# A minibinder on the aromatic loops of a lipocalin-family protein

The surface covered by this binder was an aromatic stretch of loops, rich in phenylalanine and bordered by lysines and the edge of a β-strand. It belonged to the target, a lipocalin/cytosolic fatty-acid binding domain-containing protein. All structures here were generated by a model, and the effects on binding were computed from them rather than measured.

Target sequence: MKKIMLFLLSLMCLGGCADEPVTVDNTTVRQLDLKRFMGRWYEIARYDHKFERGMTNVTATYTLLDNGRIDVVNEGLKDGKRKTANGKGKLPDASEPGKLKVAFFLWFYADYYVLDIAPDYSYALVGSSSDKYLWIMSRTKALPQSVLTGLLDNLRRRGYDTTKLIWVRQ

Starting binder, 74 residues: GLKQQYKILKEFKKELKENPQEISPEDFPAEVFQQDEKTTPEMQIKEFARFLLSDPKFKPTPKQRELLEEILAQ

Modelled complex:
């Protein structure tokens, strides 16, 4: 039973809490080469949320550690100031290779769902276990319009409202 | 310092396990997760403690409150 923004598993009350259904197809990739997924990603677009509101030049850099954990560094500019968020990631179930978990503070993990990945790993669609979070990620600061059109069509078929996307200045 | 804050946080996590509280990371101020050049991990941990002590939904046990106040005193 789960109702809160999906990284919010500290809710004590099971019997009194309502769970909202997921209204999108957030089916994750069935295969993911985790080593190839590592490195720097530029955020091309996002659903707006309070933690990135007003940010430009947003990147996420992932490093696979020897113990199988992932080091995460998110960076951006807000009001002319560089902001950094350091986190840790894990793949809790190898049979679900597109369902990661990421924490940016202590033990507070959130779901990180890889919805789509390019054959050459040049772009990715990332969501969560809810419909509130969505990112378009790229190895380069911009994507060709034909690629963007295809990604937007994919998102629409899944039920995501693409008019809510903030297009990130890089 | 930071080592002492982590020691206190380890005990706080144990206390939360024994006496669960409603904690919603979505409600945390952004400063808990993000750093600029002036921000240190110690400051982020204090901001977390400050937020919880001011959150009306958080009903700490005496021990949980003591540990959070100890963090602020570091």
């Amino acid at each position: 039973m789960k109702k809160i923004m999906l990284f919010l598993l500290s809710l004590m009350c099971l019997g009194g809490c309502a769970d909202e259904p997921v209204t999108v197809d957030n089916t994750t990739v069935r295969q993911l080469d985790l080593k190839r997924f590592m490195g720097r990603w530029y955020e091309i677009a996002r659903y707006d949320h309070k933690f990135e509101r007003g940010m430009t030049n947003v990147t996420a850099t992932y490093t696979l550690l020897d113990n199988g954990r992932i080091d995460v560094v998110n960076e951006g500019l807000k009001d002319g100031k560089r902001k950094t968020a350091n986190g840790k990631g894990k793949l809790p179930d190898a049979s679900e290779p597109g369902k990661l978990k990421v924490a940016f503070f202590l033990w507070f993990y959130a779901d990180y769902y890889v919805l789509d990945i390019a054959p050459d790993y040049s772009y990715a669609l990332v969501g969560s276990s809810s419909d509130k979070y969505l990112w378009i990620m790229s190895r380069t600061k911009a994507l060709p319009q034909s690629v963007l059109t295809g990604l937007l069509d994919n998102l629409r078929r899944r039920g995501y409202d693409t008019t809510k996307l903030i297009w990130v200045r890089q | 310092g930071l080592k002492q804050q982590y020691k206190i946080l380890k005990e706080f996590k144990k206390e939360l396990k024994e006496n669960p509280q409603e904690i919603s990371p979505e409600d945390f101020p952004a400063e808990v997760f993000q750093q600029d050049e002036k921000t240190t991990p110690e400051m982020q941990i204090k901001e977390f403690a400050r937020f919880l002590l001011s959150d009306p939904k958080f009903k700490p046990t005496p021990k949980q409150r003591e540990l959070l106040e100890e963090i602020l005193a570091q």

The binder met this surface with two helices and the long loop between them. Each round made one or two substitutions in the parent sequence, meaning the best design up to that point, and was judged against it.

## Around target Phe105 and Trp107

Round 1 combined p.Phe12Ala and p.Val32Ala, and predicted affinity decreased sharply. In the parent, Phe12 of helix 1 had rested against target Trp107, while Val32 in the loop lay against target Phe105. The variant could not be placed on the target with confidence. Alanine offers little surface to an aromatic ring, so lost packing was a plausible cause, although the two substitutions could not be separated.

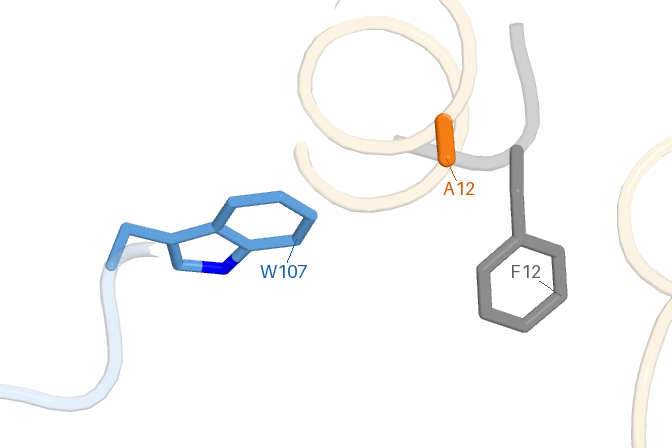
The p.Phe12Ala site beside target Trp107, with the old side chain in gray, the new one in orange and the target in blue. Dashes in these pictures mark polar contacts in a single prediction; the discussion ignores those that don't recur across predictions.

Round 2 introduced p.Pro20Phe and p.Gln44Trp, giving a far poorer predicted binder. Pro20 in the binder's loop had made no consistent target contact, and Gln44 in helix 2 had only grazed target Phe105. No reliable pose emerged for the variant. Removing proline may have loosened the loop, or the bulky tryptophan may have crowded the interface.

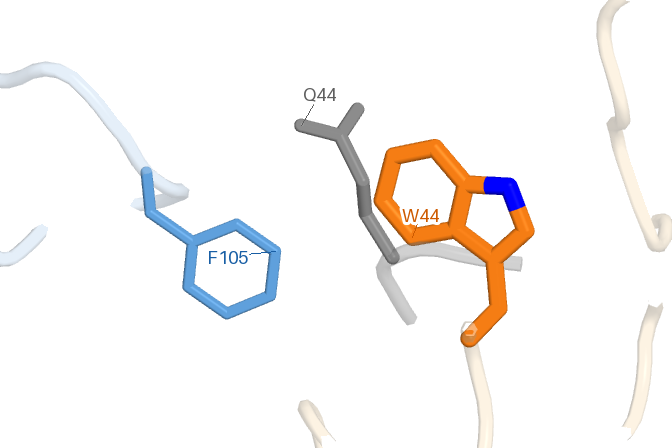
The p.Gln44Trp site and target Phe105, with the variant laid onto the parent's pose.

With p.Phe33Tyr in round 3, predicted affinity stayed about the same. The binder's loop residue Phe33 had nestled among target Phe51, Phe104 and Phe105, and tyrosine kept those partners. The ring seemed to be what mattered, with the added hydroxyl tolerated but bringing no evident benefit. The parent sequence was retained.

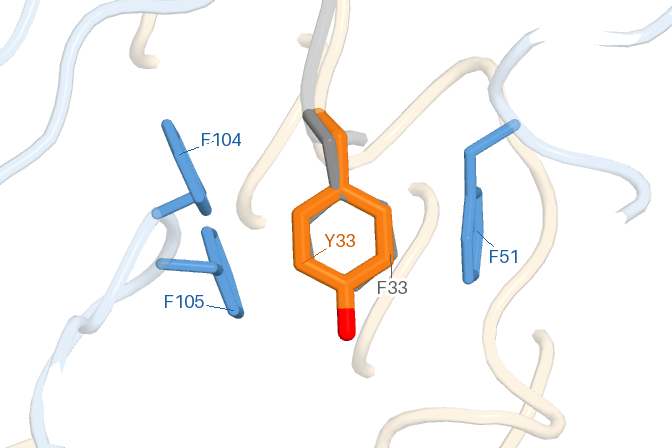
The p.Phe33Tyr site among target Phe51, Phe104 and Phe105.

## Beside target Lys50, and along helix 1

Round 4 paired p.Glu22Asp with p.Ala30Leu and left predicted affinity essentially unchanged. Neither acidic residue at loop position 22 engaged the target consistently. Ala30 had only brushed target Phe51, whereas leucine packed against both Lys50 and Phe51.

Other contacts shifted too. Binder Glu26 gained a hydrogen bond to target Tyr133, and binder Phe28 reached target Phe105. Meanwhile, binder Asp27 lost its backbone hydrogen bond to target Lys50, and binder Asp36 lost its salt bridge with target Lys83. Gains and losses may have cancelled, and the pair was not kept.

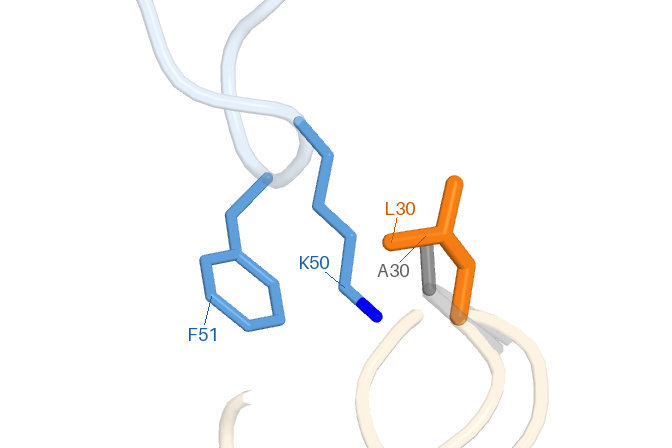
The p.Ala30Leu site next to target Lys50 and Phe51.

Round 5 tested p.Ala30Val alone, and predicted affinity increased. Like leucine, valine extended alanine's glancing contact into packing against target Lys50 and Phe51, but it did so without the losses elsewhere. A lysine's hydrocarbon stem can serve as a nonpolar surface, and compact valine probably filled the space beside it without displacing the loop. Because leucine had arrived with a second substitution, the comparison of sizes was only suggestive. The Val30 design became the parent sequence.

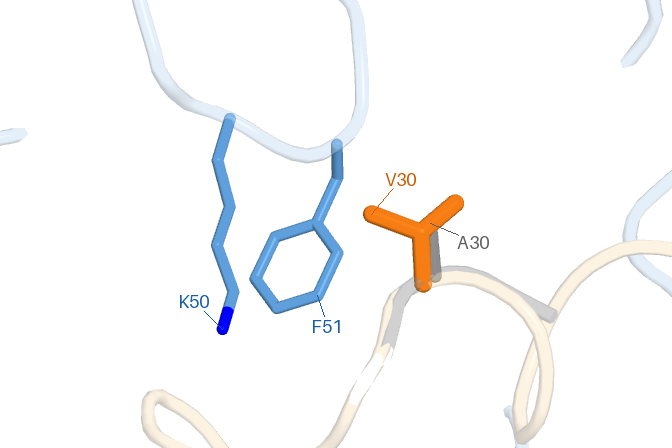
The p.Ala30Val site next to target Lys50 and Phe51.

After p.Lys17Glu in round 6, the design was about as likely to bind as before, by the model. This helix 1 position had no persistent target contact with either side chain, which probably explained why reversing its charge mattered so little. Lys17 was retained.

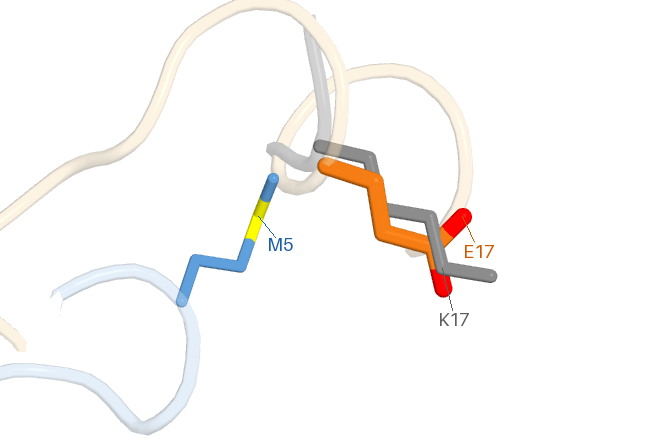
The p.Lys17Glu site, shown with target Met5.

In round 7, p.Asp27Met brought a large decrease in predicted affinity. The binder's Asp27 had formed a backbone hydrogen bond to target Lys50, while methionine made only marginal contact with that lysine. A side chain can influence a backbone bond by shaping the loop that carries it. Aspartate often stabilizes turns, and its negative charge may also have suited the neighborhood of a lysine.

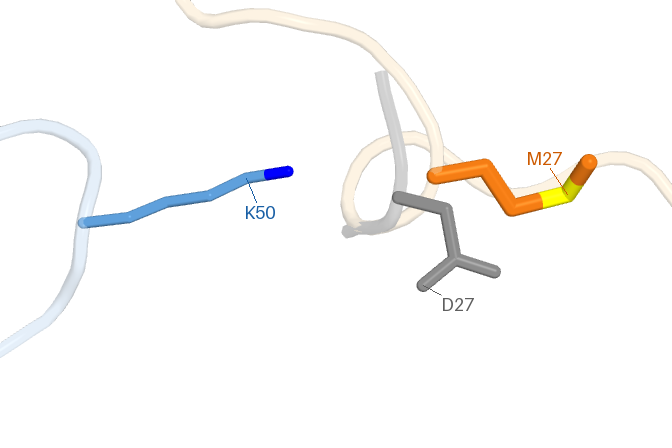
The p.Asp27Met site beside target Lys50.

## The strand edge and the aromatic patch

Round 8 made the neighboring loop substitutions p.Gln35Asn and p.Asp36Gln, and the design was much less likely to bind, by the model. In the parent, Gln35 had paired its backbone with that of target Thr84 and hydrogen-bonded to target Asn86. The shorter asparagine kept the backbone pairing and packed against Thr84, but lost the bond to Asn86. Neutral Gln36 gave up the salt bridge with target Lys83 and merely skimmed Thr84. Reach and charge had changed together, so either could have been responsible.

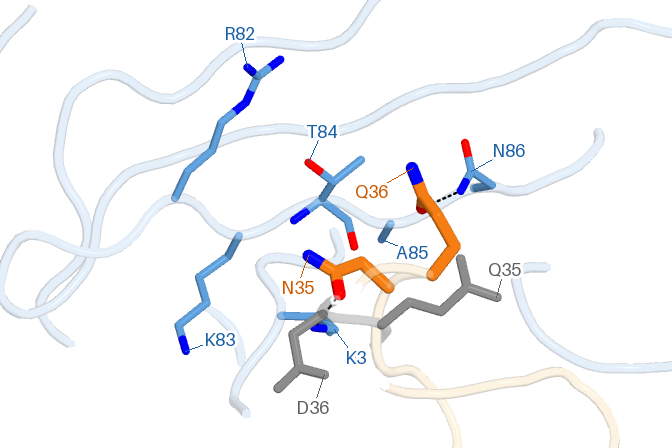
The p.Gln35Asn and p.Asp36Gln sites with target Lys3, Arg82, Lys83, Thr84, Ala85 and Asn86, the old binder laid onto the new pose.

Round 9 combined p.Phe28Arg with p.Val32Ile, and predicted affinity decreased steeply. Binder Phe28 had leaned on target Phe108 while its backbone bonded to target Lys50, and Val32 had packed against target Phe105. The model found no dependable placement for the variant. Putting a charged arginine in a nonpolar contact was the more drastic change chemically, but crowding by isoleucine could not be excluded.

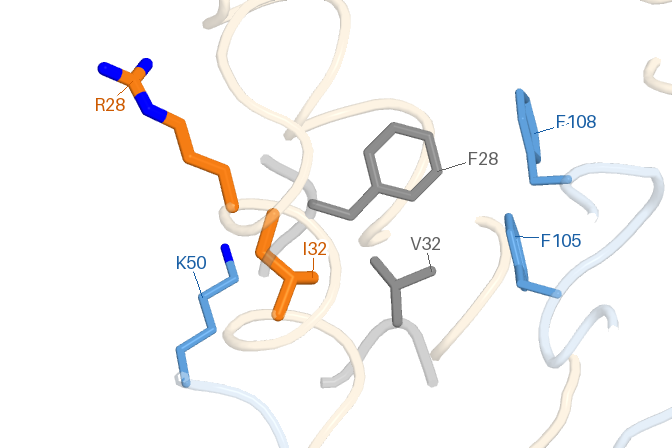
The p.Phe28Arg and p.Val32Ile sites with target Lys50, Phe105 and Phe108, the variant laid onto the parent's pose.

The substitutions p.Ile23Val and p.Phe28Ala in round 10 produced a poorer predicted binder. Both of these loop residues had covered target Phe108. Valine no longer made steady contact, and alanine kept only the backbone hydrogen bond to target Lys50. That bond evidently did not require the ring, and uncovering Phe108 was the likely cost of shortening the pair.

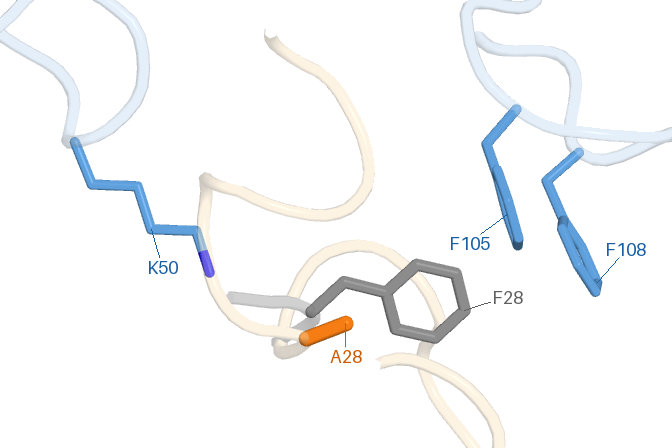
The p.Phe28Ala site with target Lys50, Phe105 and Phe108.

Round 11 tried p.Ile45Gln, which made the design far less likely to bind, by the model. Ile45 had projected from helix 2 onto target Phe105, and with glutamine the pose became uncertain. This single substitution pointed to a need for nonpolar bulk there. A buried amide needs hydrogen-bond partners that a phenyl ring supplies poorly, and it might also have unsettled the binder's own packing.

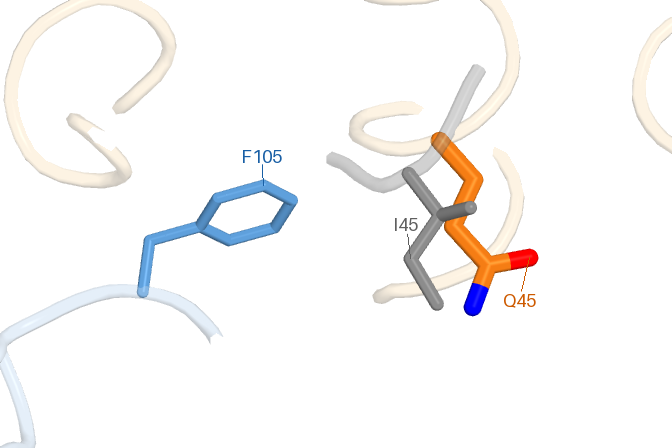
The p.Ile45Gln site and target Phe105, with the variant laid onto the parent's pose.

Round 12 brought together p.Ser24Asp and p.Gln34Trp, and the result was a better predicted binder. Loop position 24 had no consistent target contact before or after. Gln34, farther along the loop, had hydrogen-bonded to the backbone of target Phe51. Tryptophan preserved that bond and added packing against target Met55, Asn74, Glu75, Lys83, Thr84 and Ala85.

An indole combines a hydrogen-bond donor with a broad, flat surface, so it could plausibly keep glutamine's role while filling the space beside the strands. This made Trp34 the likelier contributor, though it was never tested apart from Asp24. Both joined Val30 in the new parent sequence.

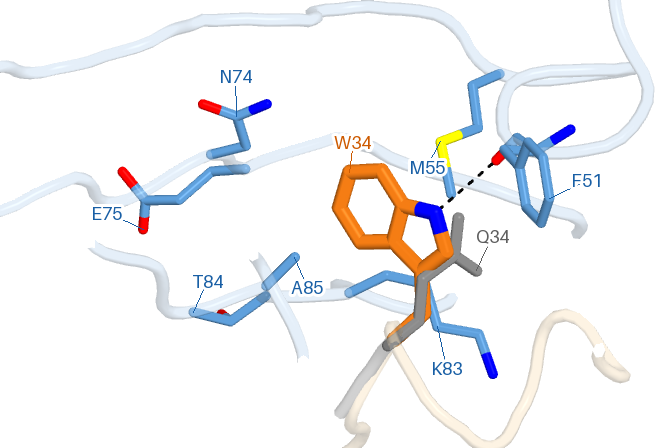
The p.Gln34Trp site with target Phe51, Met55, Asn74, Glu75, Lys83, Thr84 and Ala85, the old binder laid onto the new pose.

## Helix 1 against target Leu106 and Trp107

Predicted affinity responded to p.Leu9Phe, in round 13, with a decrease. Leu9 of helix 1 had packed against target Leu106, and phenylalanine touched both Leu106 and Trp107. The added contact did not explain the decline. A rigid ring may have fitted the space less comfortably than an aliphatic chain.

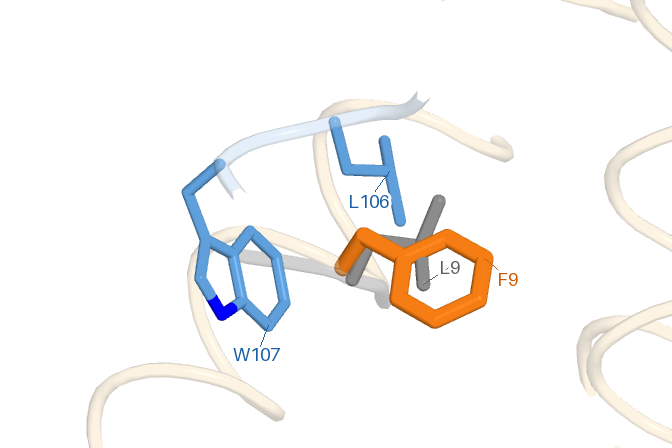
The p.Leu9Phe site against target Leu106 and Trp107.

Round 14 coupled p.Lys13Leu with p.Gln21Ile and yielded a much poorer predicted binder. Leucine at helix 1 position 13 packed against target Trp107, as lysine had, and loop position 21 remained without a steady partner. The contacts did not account for so large a drop. Lysine's charge may have interacted favorably with the indole, or isoleucine may have altered the loop.

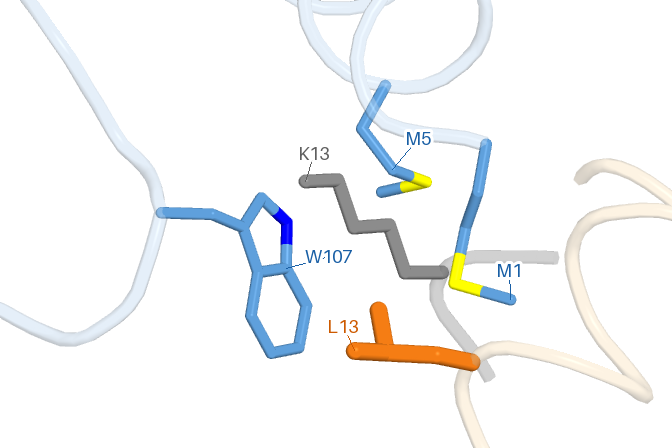
The p.Lys13Leu site with target Met1, Met5 and Trp107.

Round 15 combined p.Leu9Met with p.Phe33Tyr, and predicted affinity held roughly level. Methionine maintained leucine's contact with target Leu106, and Tyr33 again sat among target Phe51, Phe104 and Phe105. Binder Tyr6 also came to rest on Leu106, with no apparent net benefit. Flexible methionine seemed to adapt to position 9 more readily than phenylalanine had. The parent sequence was kept.

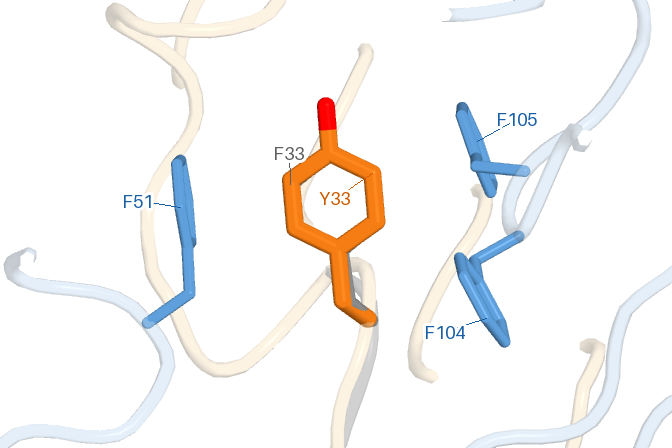
The p.Phe33Tyr site, shown with target Phe51, Phe104 and Phe105.

## The whole interface

The best design came from round 12 and carried p.Ser24Asp, p.Ala30Val and p.Gln34Trp. It was a far better predicted binder than the starting design, and its interface was modelled with confidence.

Final binder: GLKQQYKILKEFKKELKENPQEIDPEDFPVEVFWQDEKTTPEMQIKEFARFLLSDPKFKPTPKQRELLEEILAQ

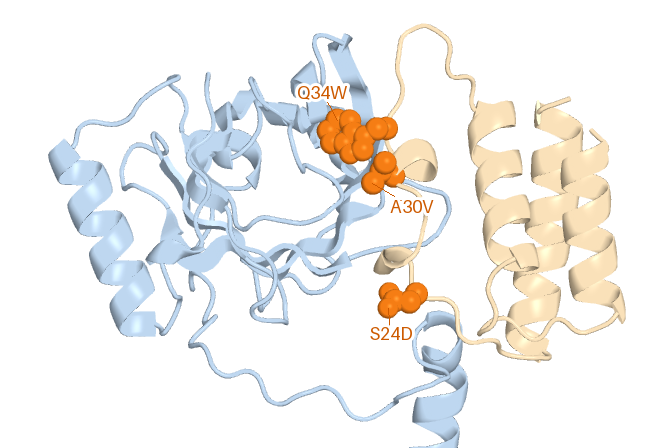
The whole final complex, with the target in pale blue, the binder in pale orange and the side chains that differ from the start as orange spheres.

The predictions favored keeping the target's Phe104 to Phe108 loop covered. The binder did this with aliphatic residues at 9, 23, 32 and 45, rings at 12, 28, 33 and 48, and Lys13 against target Trp107. Methionine at 9 and tyrosine at 33 were tolerated. The gains came with compact Val30 beside target Lys50 and Phe51, and with Trp34, accompanied by Asp24, beside the strands.

Around this packing, the model favored retaining the polar contacts: the backbone of binder residues 26 to 28 with target Lys50, Gln35 with target Thr84 and Asn86, and Asp36 with target Lys83. In the final model, binder Glu26 also engaged target Lys132 and Tyr133.

The predictions argued against glutamine at 45, methionine at 27 and phenylalanine at 9. Less specifically, the paired substitutions warned against shrinking or charging the side chains on the aromatic patch, and against placing hydrophobic residues where the binder had Lys13, Pro20, Gln21 and Gln44.